# Mutating a helical minibinder against the phosphatase OCA1

The starting design was a 64-residue helical minibinder with no reliably predicted position on its target, the putative tyrosine-protein phosphatase OCA1 from Saccharomycetales. All structures and outcomes described here were computed, and none was measured.

Target sequence: MNILTTGNKIIPPINFCPVEHRLYRSGQPSPLNFPFLSTLKLKCIVWLSNEDPEDSFLEYCELNNITIQFAAINPDFGEDDNPWDGLNEKSIFSALETLLDKQNYPLLICCGMGRHRTGTVIGCLRRLMNWNLASCSEEYRRFTGSRGGRILVELLIEGFDRNSIEIDEERVPDFIFNSFK

Starting binder: SDLREKLQELAETAESPDEFEELFDENIEELMRLMREEGLSTFSFFDIFQEVMSEFQKYLEENQ

Backbone model:
Amino acid sequence: MNILTTGNKIIPPINFCPVEHRLYRSGQPSPLNFPFLSTLKLKCIVWLSNEDPEDSFLEYCELNNITIQFAAINPDFGEDDNPWDGLNEKSIFSALETLLDKQNYPLLICCGMGRHRTGTVIGCLRRLMNWNLASCSEEYRRFTGSRGGRILVELLIEGFDRNSIEIDEERVPDFIFNSFK
Amino acid sequence: SDLREKLQELAETAESPDEFEELFDENIEELMRLMREEGLSTFSFFDIFQEVMSEFQKYLEENQ
């Protein structure tokens, strides 16, 4: 692209949105999005899918010293993948543990489309922050596209037990610590 | 469990994963009642759903 003949366009990944200070969500970035990602100064990316990220995404992270935290349980099933792969209790807790540590910030959490898997983890995070259920559901549905929300995801967010995960108040980011008041 | 049996019944009725999800949505009140009667957590309910869906998809692939 010739900078003199076109405007410089920094294009965010699909479904991109700030969630909190230095916390972002999206679908899987493409090379077109890498200039945008560089403006965020990311330290960590949480990947929520059993499917491997694209090679270009992995190369980008390596070159920019960004840690990829794989939070999906990759079942050794080979031929009988679950259609909801990467959306289970262990993967949700693994992602939350990463989000609850300020040393991982600035942080991007993503899956393929940034809808249901990402939305489940963020919804559970909001439950930890004492958001009411209507607010959690409204946020989740904002990112689901024309197909809308899934009842199963809303049930997972509603049923999340805030006492099931340990909180280290010295390690959590400020927006989490301040929500405990 | 009664919850698993109900989910398996819905999967046996469905002709596709999308139809299974539709039947799940249509029967959500009964499924939640069964979950509560069995003392299951929402995560356990989700795990059972995933197991049944996985078995259903495997059946469809093997019989197509």
């Amino acid at each position: 692209m010739n900078i003199l003949t076109t405007g410089n366009k920094i294009i965010p990944p699909i479904n991109f949105c700030p969630v909190e200070h230095r916390l972002y969500r999206s679908g899987q970035p493409s090379p077109l999005n890498f200039p945008f990602l560089s403006t965020l100064k990311l330290k960590c990316i949480v990947w929520l899918s059993n499917e491997d990220p694209e090679d270009s995404f992995l190369e980008y992270c390596e070159l920019n010293n960004i840690t990829i935290q794989f939070a999906a349980i990759n079942p050794d099933f080979g031929e009988d993948d679950n259609p909801w792969d990467g959306l289970n209790e262990k993967s949700i807790f693994s992602a939350l543990e990463t989000l609850l540590d300020k040393q991982n910030y600035p942080l991007l959490i993503c899956c393929g489309m940034g809808r249901h898997r990402t939305g489940t983890v963020i919804g559970c995070l909001r439950r930890l922050m004492n958001w009411n259920l209507a607010s959690c559901s409204e946020e989740y549905r904002r990112f689901t596209g024309s197909r809308g929300g899934r009842i199963l995801v809303e049930l997972l967010i509603e049923g999340f037990d805030r006492n099931s995960i340990e909180i280290d108040e010295e390690r959590v980011p400020d927006f989490i610590f301040n929500s405990f008041k | 469990s009664d919850l698993r049996e109900k989910l398996q019944e819905l999967a046996e009725t469905a002709e596709s994963p999308d139809e299974f999800e539709e039947l799940f949505d249509e029967n959500i009140e009964e499924l939640m009642r069964l979950m509560r009667e069995e003392g299951l957590s929402t995560f356990s309910f989700f795990d059972i759903f995933q197991e049944v869906m996985s078995e259903f998809q495997k059946y469809l692939e093997e019989n197509q």

Each variant was made from the best design so far and compared with it. All mutations were in the binder, and residues numbered above 64 belong to the target.

## Thr42→Ala/Phe46→Leu/Ser54→Asp

Thr42→Ala/Phe46→Leu/Ser54→Asp was predicted to impair binding. It shrank two side chains on binder helix 3 and added a negative charge there. Neither design docked convincingly, so contacts could not explain the difference. The starting design was kept.

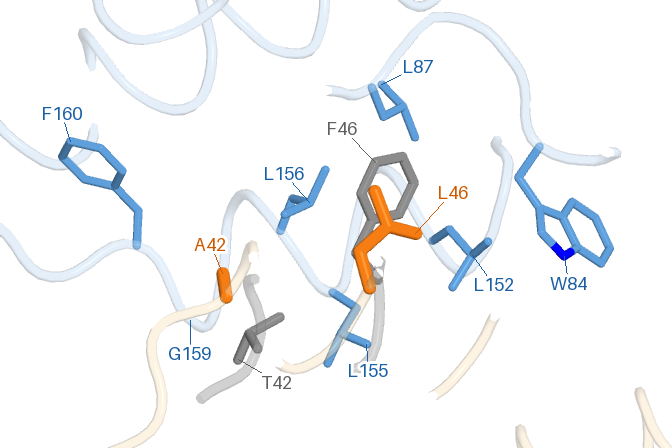
Phe46→Leu and Thr42→Ala, with old side chains in gray, new ones in orange and target residues, including Trp84, Leu152 and Leu156, in blue. Only one of the repeated predictions is pictured each time, with dashes for its possible hydrogen bonds; a bond that most other predictions lack is treated as absent in the text.

## Asp25→Tyr/Phe43→Tyr/Glu61→Gln

With Asp25→Tyr/Phe43→Tyr/Glu61→Gln, the modelled interface deteriorated. The binder lost two acidic groups and gained two phenolic hydroxyls, but its placement remained uncertain. No single mutation could be blamed, and all three were dropped.

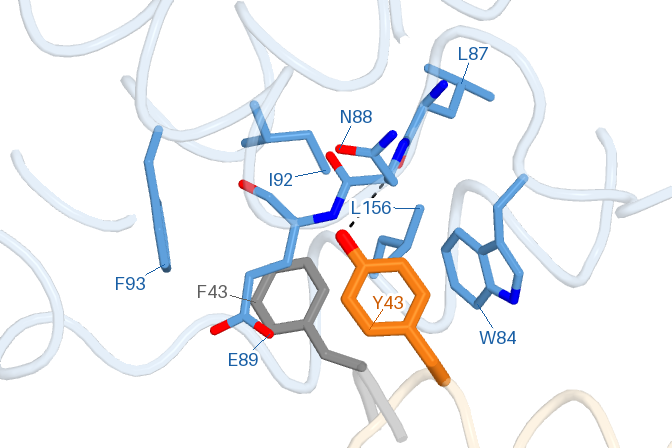
Phe43→Tyr with target Glu89, Ile92, Phe93 and Leu156.

## Gln57→Ile

Gln57→Ile was predicted to improve binding. The binder now took up a well-defined position, with Ile57 on helix 3 resting against Asn82 in a target loop. A compact nonpolar side chain may have settled against this loop more readily than flexible, polar glutamine, although there was no dependable earlier pose for comparison. The mutation was carried forward.

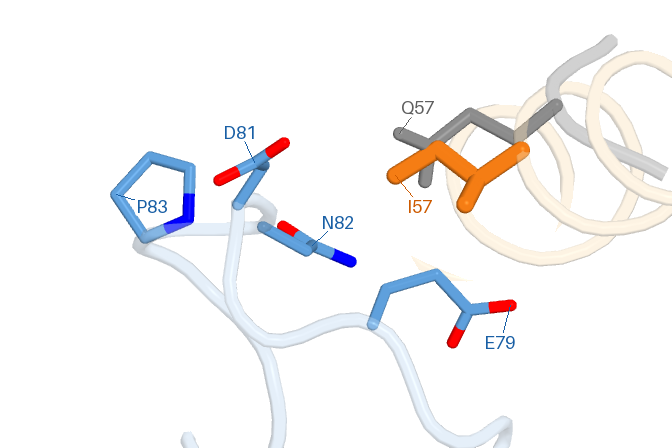
Gln57→Ile beside target Glu79, Asp81, Asn82 and Pro83.

## Glu61→Lys

The charge reversal Glu61→Lys improved the modelled interface. Glu61, a turn further along helix 3, had made no consistent contact. Lys61 formed salt bridges with target Glu79 and Asp81 and also lay against the latter. Offering a positive charge to this acidic loop probably accounted for the gain, and Lys61 was kept.

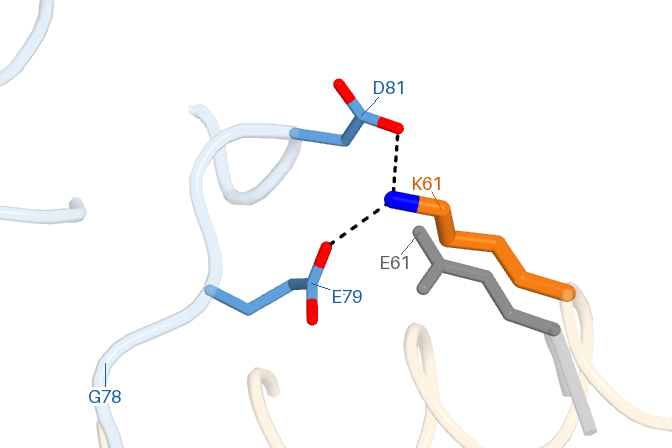
Glu61→Lys with target Gly78, Glu79 and Asp81.

## Asp18→Glu/Phe43→Met/Phe46→Tyr

Asp18→Glu/Phe43→Met/Phe46→Tyr was predicted to impair binding severely. Glu18 lost the aspartate's faint contact with target Arg147. Met43 kept the phenylalanine's contacts with target Glu89, Ile92, Leu156 and Phe160 but no longer reached Phe93.

Phe46 had nestled among target Trp84, Leu87, Leu152 and Leu156, whereas Tyr46 left Trp84 and hydrogen-bonded to the Leu87 backbone. Binder Gln50 lost its own bond to that backbone, and both Gln50 and Ser54 lost bonds to target Asn82. The added hydroxyl may have disturbed this network, and new contacts from binder Asp47, Met53 and Ser54 apparently did not compensate. The variant was discarded.

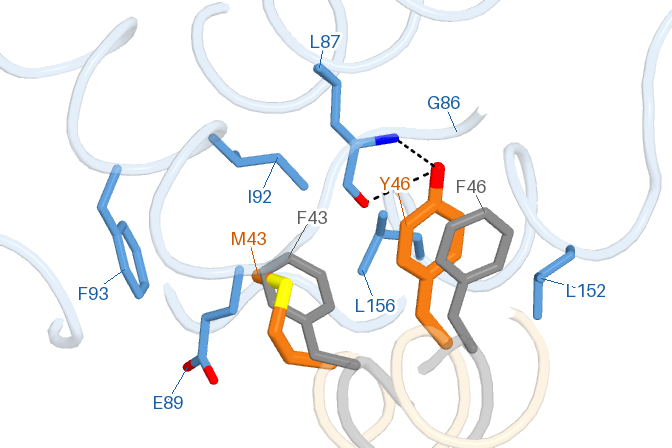
Phe46→Tyr and Phe43→Met among target Leu87, Ile92, Phe93 and Leu156.

## Phe43→Asn

After Phe43→Asn, the modelled interface deteriorated sharply. The ring had covered a largely nonpolar patch formed by target Glu89, Ile92, Phe93, Leu156 and Phe160. With asparagine, the binder could no longer be placed reliably, suggesting that a small amide could not stand in for this hydrophobic anchor. Phe43 stayed.

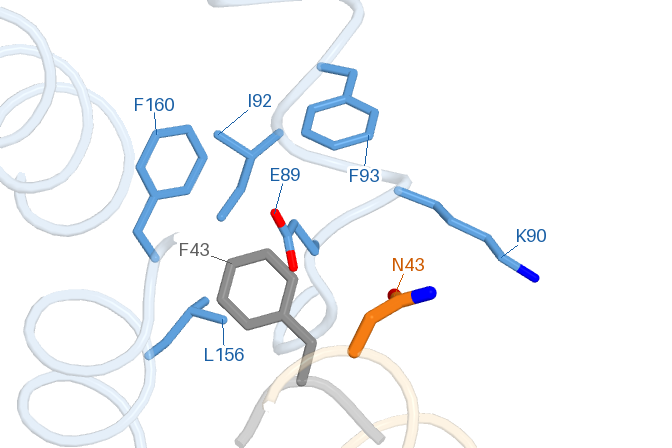
Phe43→Asn with target Ile92, Phe93, Leu156 and Phe160.

## Ile28→Leu/Gln50→Asn/Ser54→Pro

Together, Ile28→Leu/Gln50→Asn/Ser54→Pro were predicted to impair binding greatly, and no trustworthy pose remained. Ile28 had touched target Ile151 and Leu155. Gln50 had hydrogen-bonded to target Asn82 and the backbone of Trp84 and Leu87, while Ser54 had also bonded to Asn82. Proline lacks the backbone NH that supports a helix and may have distorted helix 3, though its effect was not isolated. None was kept.

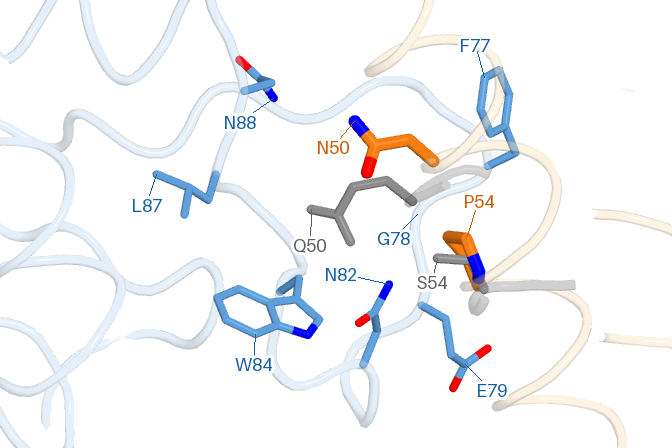
Gln50→Asn and Ser54→Pro, with the variant overlaid on the earlier design's pose, near target Glu79, Asn82, Trp84 and Leu87.

## Ile28→Tyr/Phe46→Leu/Glu51→Asp

Ile28→Tyr/Phe46→Leu/Glu51→Asp caused a large deterioration of the modelled interface and left the docking uncertain. Tyrosine may have been too bulky where Ile28 met target Ile151 and Leu155, and leucine may have underfilled the space Phe46 occupied beside target Trp84. Glu51, which had leaned on target Phe77, was also shortened. These effects could not be separated, and the variant was dropped.

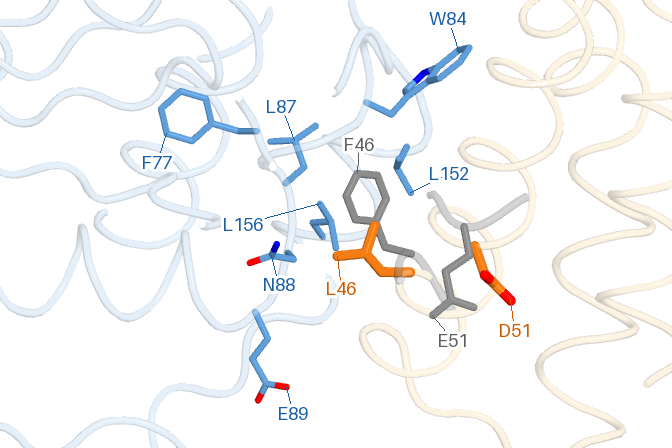
Phe46→Leu and Glu51→Asp with target Phe77, Trp84, Leu87 and Leu152.

## Glu22→Asp/Gln50→Met/Ser54→Arg

Glu22→Asp/Gln50→Met/Ser54→Arg was predicted to improve binding. Glu22 had lacked a steady partner, but the shorter Asp22 formed salt bridges with target Arg147 and Arg150. Met50 gave up the glutamine's hydrogen bonds while staying against target Trp84, a suitable neighbour for its nonpolar side chain. Arg54 exchanged the serine's contacts with target Glu79 and Asn82 for a salt bridge to Asp76.

Helix 2 also engaged more fully: binder Glu21 hydrogen-bonded to Trp84, and Asp25 paired with Arg150 and bonded to the target's Ile151 backbone. These gains may have outweighed the losses, which included the contacts of binder Ile57 and Lys61 with Asp81. All three mutations were carried forward, their individual contributions unknown.

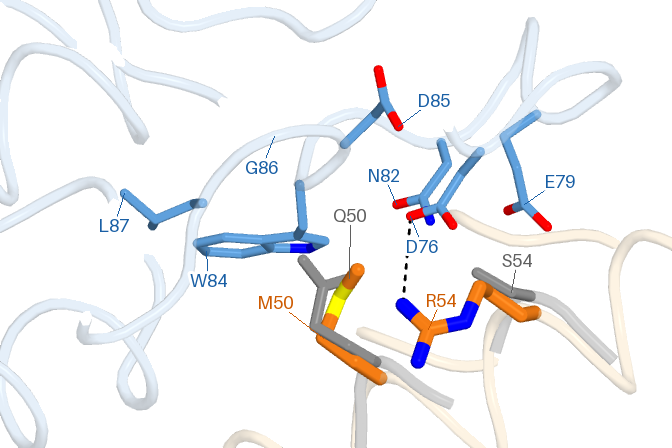
Gln50→Met and Ser54→Arg with target Asp76, Glu79, Asn82 and Trp84.

## Glu21→Asn

On its own, Glu21→Asn was predicted to impair binding heavily. Asn21 still hydrogen-bonded to target Trp84 and touched Arg150, but the salt bridge to Arg150 was gone. Neither residue 21 nor binder Phe46 packed against Trp84 any longer. Glutamate's charge and reach therefore both seemed to matter, and Glu21 was retained.

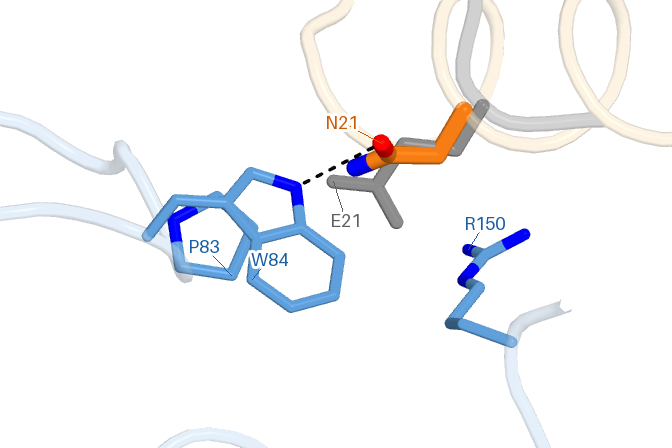
Glu21→Asn beside target Pro83, Trp84 and Arg150.

## Ile28→Met/Thr42→Ile/Phe46→Ile

With Ile28→Met/Thr42→Ile/Phe46→Ile, the modelled interface deteriorated badly, and the binder lost its defined position. Between them, the original residues had covered Ile151, Leu152, Leu155 and Leu156 on a target helix. All three replacements were hydrophobic, which suggested that this surface required a matching shape as well as nonpolar chemistry. The variant was set aside.

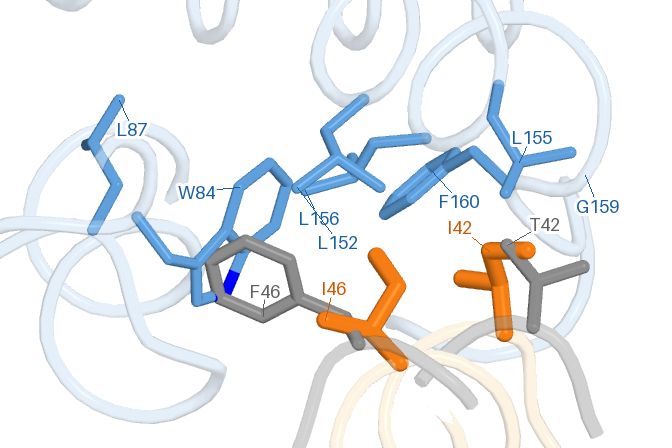
Phe46→Ile and Thr42→Ile with target Trp84, Leu152, Leu155 and Leu156.

## Asp18→Tyr/Asp22→Trp/Phe46→Leu

Asp18→Tyr/Asp22→Trp/Phe46→Leu was predicted to impair binding by a wide margin. Asp18 had touched target Arg147, and Asp22 had paired with both Arg147 and Arg150, but neither aromatic replacement found a lasting partner. Leu46 reached target Leu152 and Leu156 but not Trp84 or Leu87. Binder Glu21 and Asp25 also lost their hydrogen bonds. Lost charge pairing and thinner packing could both have contributed, and nothing was carried forward.

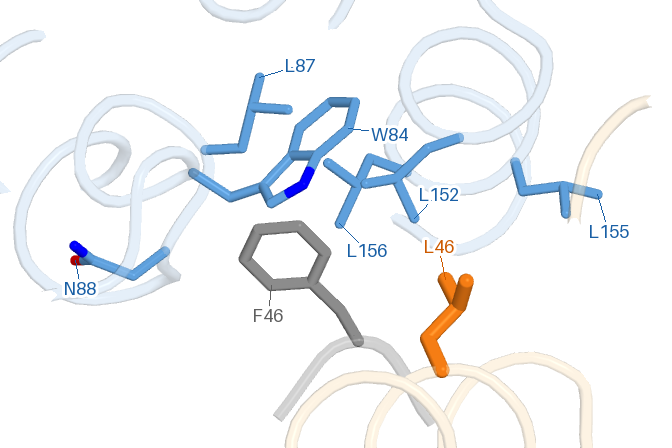
Phe46→Leu among target Trp84, Leu87, Leu152 and Leu156.

## Asp18→Glu/Met32→Gln/Thr42→Ala

Following Asp18→Glu/Met32→Gln/Thr42→Ala, the modelled interface improved. Glu18 only grazed target Arg147 and Arg150, and Gln32 lay against target Leu155 as methionine had. Thr42 had touched Leu155 and Leu156, whereas Ala42 met Leu156 and Gly159, and binder Phe43 regained contact with target Phe160.

A small side chain opposite a glycine can let helices approach closely, which may have helped here. However, Ala42 and Glu18 had each appeared in an unfavorable combination, and neither was tried alone. This variant became the best design so far.

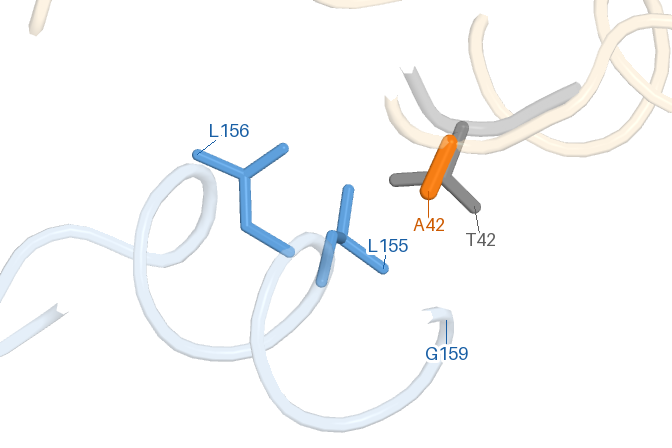
Thr42→Ala with target Leu155, Leu156 and Gly159.

## Phe24→Met/Phe43→Trp/Arg54→Thr

Phe24→Met/Phe43→Trp/Arg54→Thr left predicted binding essentially unchanged. Met24 merely brushed target Leu152, where Phe24 had packed. Trp43 kept target Glu89, Ile92 and Leu156, lost Phe160 and added Leu87 and Asn88. Arg54 had by now only marginal contacts with the target loop, as did Thr54. Elsewhere, binder Phe45 reached Leu152, and Lys61 recovered its salt bridge to target Asp81. Gains and losses may have cancelled, and the variant was not adopted.

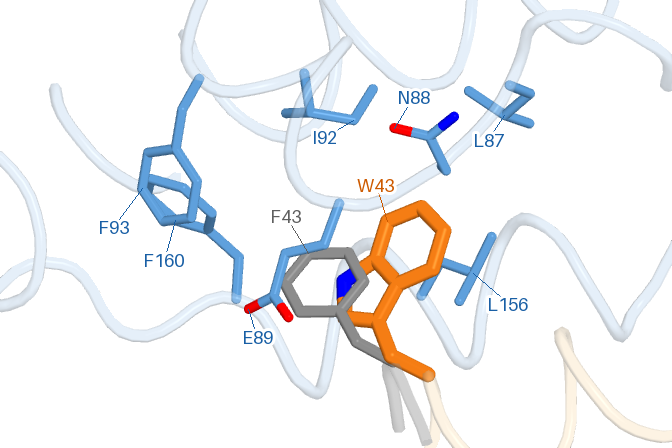
Phe43→Trp with target Leu87, Asn88, Ile92 and Phe160.

## Phe24→His

Phe24→His was predicted to impair binding strongly. Histidine still lay against target Leu152, as binder Phe45 now did, but neighbouring Asp25 lost its hydrogen bond to the target's Ile151 backbone. These modest changes did not fully explain so large an effect. Since methionine had been tolerated in combination, a polar ring in a nonpolar setting was a plausible cause. Phe24 was kept.

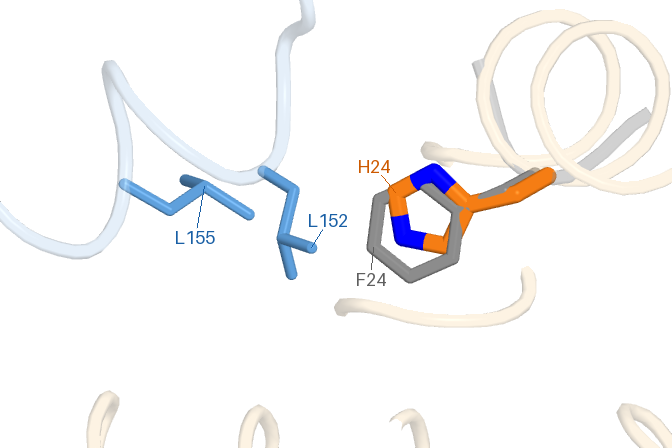
Phe24→His beside target Leu152 and Leu155.

## Phe46→Tyr

The single mutation Phe46→Tyr made the modelled interface deteriorate steeply. Tyrosine again hydrogen-bonded to the target's Leu87 backbone and lost Trp84, this time also touching Gly86. Binder Met53 picked up contact with Trp84, but Glu21 and Asp22 lost their salt bridges to target Arg150, and binder Asp47 came near the like-charged target Glu89. Accommodating one hydroxyl apparently cost more across the interface than its hydrogen bond returned, so Phe46 remained.

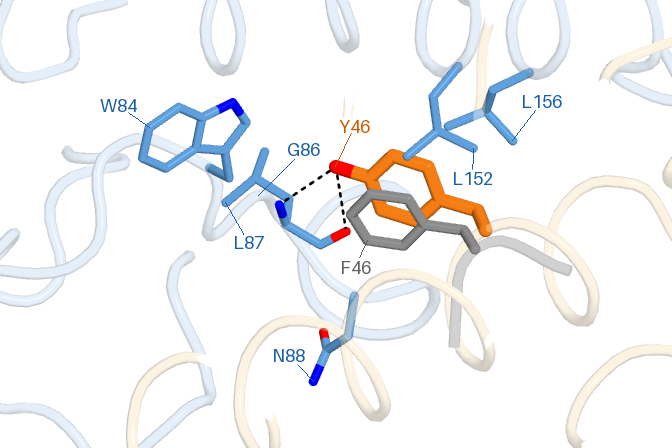
Phe46→Tyr with target Trp84, Gly86, Leu87 and Leu152.

## Asp25→Tyr/Phe43→Leu/Phe46→Leu

Asp25→Tyr/Phe43→Leu/Phe46→Leu was predicted to impair binding drastically, with no reliable docking left. It removed the carboxylate that had engaged target Arg150 and the Ile151 backbone, along with two rings that had shared target Leu156. Polar and hydrophobic anchoring probably weakened together, and the variant was rejected.

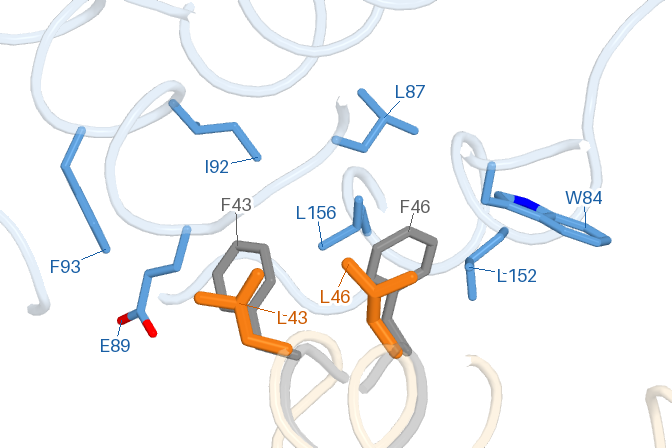
Phe46→Leu and Phe43→Leu with target Trp84, Leu87, Ile92 and Leu156.

## The resulting design

The best design overall carried Asp18→Glu/Glu22→Asp/Met32→Gln/Thr42→Ala/Gln50→Met/Ser54→Arg/Gln57→Ile/Glu61→Lys. Its interface was modelled with confidence, and its predicted binding was greatly improved over the start.

Final binder: SDLREKLQELAETAESPEEFEDLFDENIEELQRLMREEGLSAFSFFDIFMEVMREFIKYLKENQ

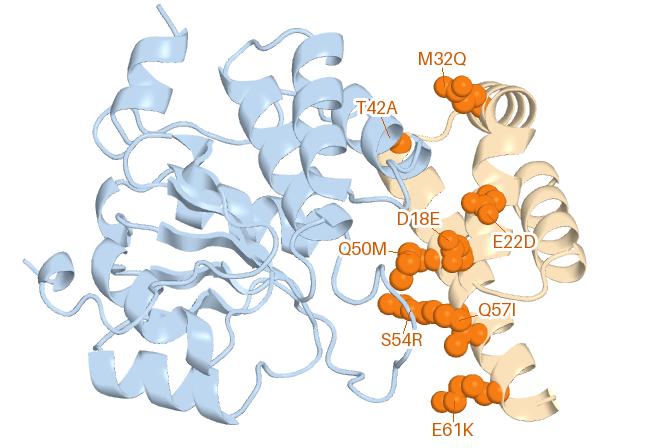
The whole final complex, with the target in pale blue, the binder in pale orange and side chains that differ from the start as orange spheres.

## What the predictions favored against OCA1

The predictions favored a hydrophobic centre on binder helix 3. Phe46 spanned target Trp84, Leu87, Leu152 and Leu156. Tyrosine there was strongly disfavored on its own, and every combination containing leucine or isoleucine there also lost ground. Position 43 suited a large hydrophobic ring against target Ile92 and Leu156, with tryptophan tolerated in combination.

Around this centre, binder Phe24, Ile28, Phe45, Phe49 and Met50 supplied nonpolar cover for target Trp84, Ile151, Leu152 and Leu155, and the small Ala42 sat opposite target Gly159. On helix 2, the predictions favored acidic Glu21, Asp22 and Asp25 around target Arg150, with hydrogen bonds to Trp84 and the Ile151 backbone. Near the target's acidic loop, nonpolar Ile57 and positive Lys61 each helped when introduced alone, although the lysine's salt bridges did not persist in the final model.

The changes to avoid, according to these predictions, were polar groups at binder positions 24, 43 and 46, loss of the acids facing target Arg150 and, more tentatively, proline within helix 3.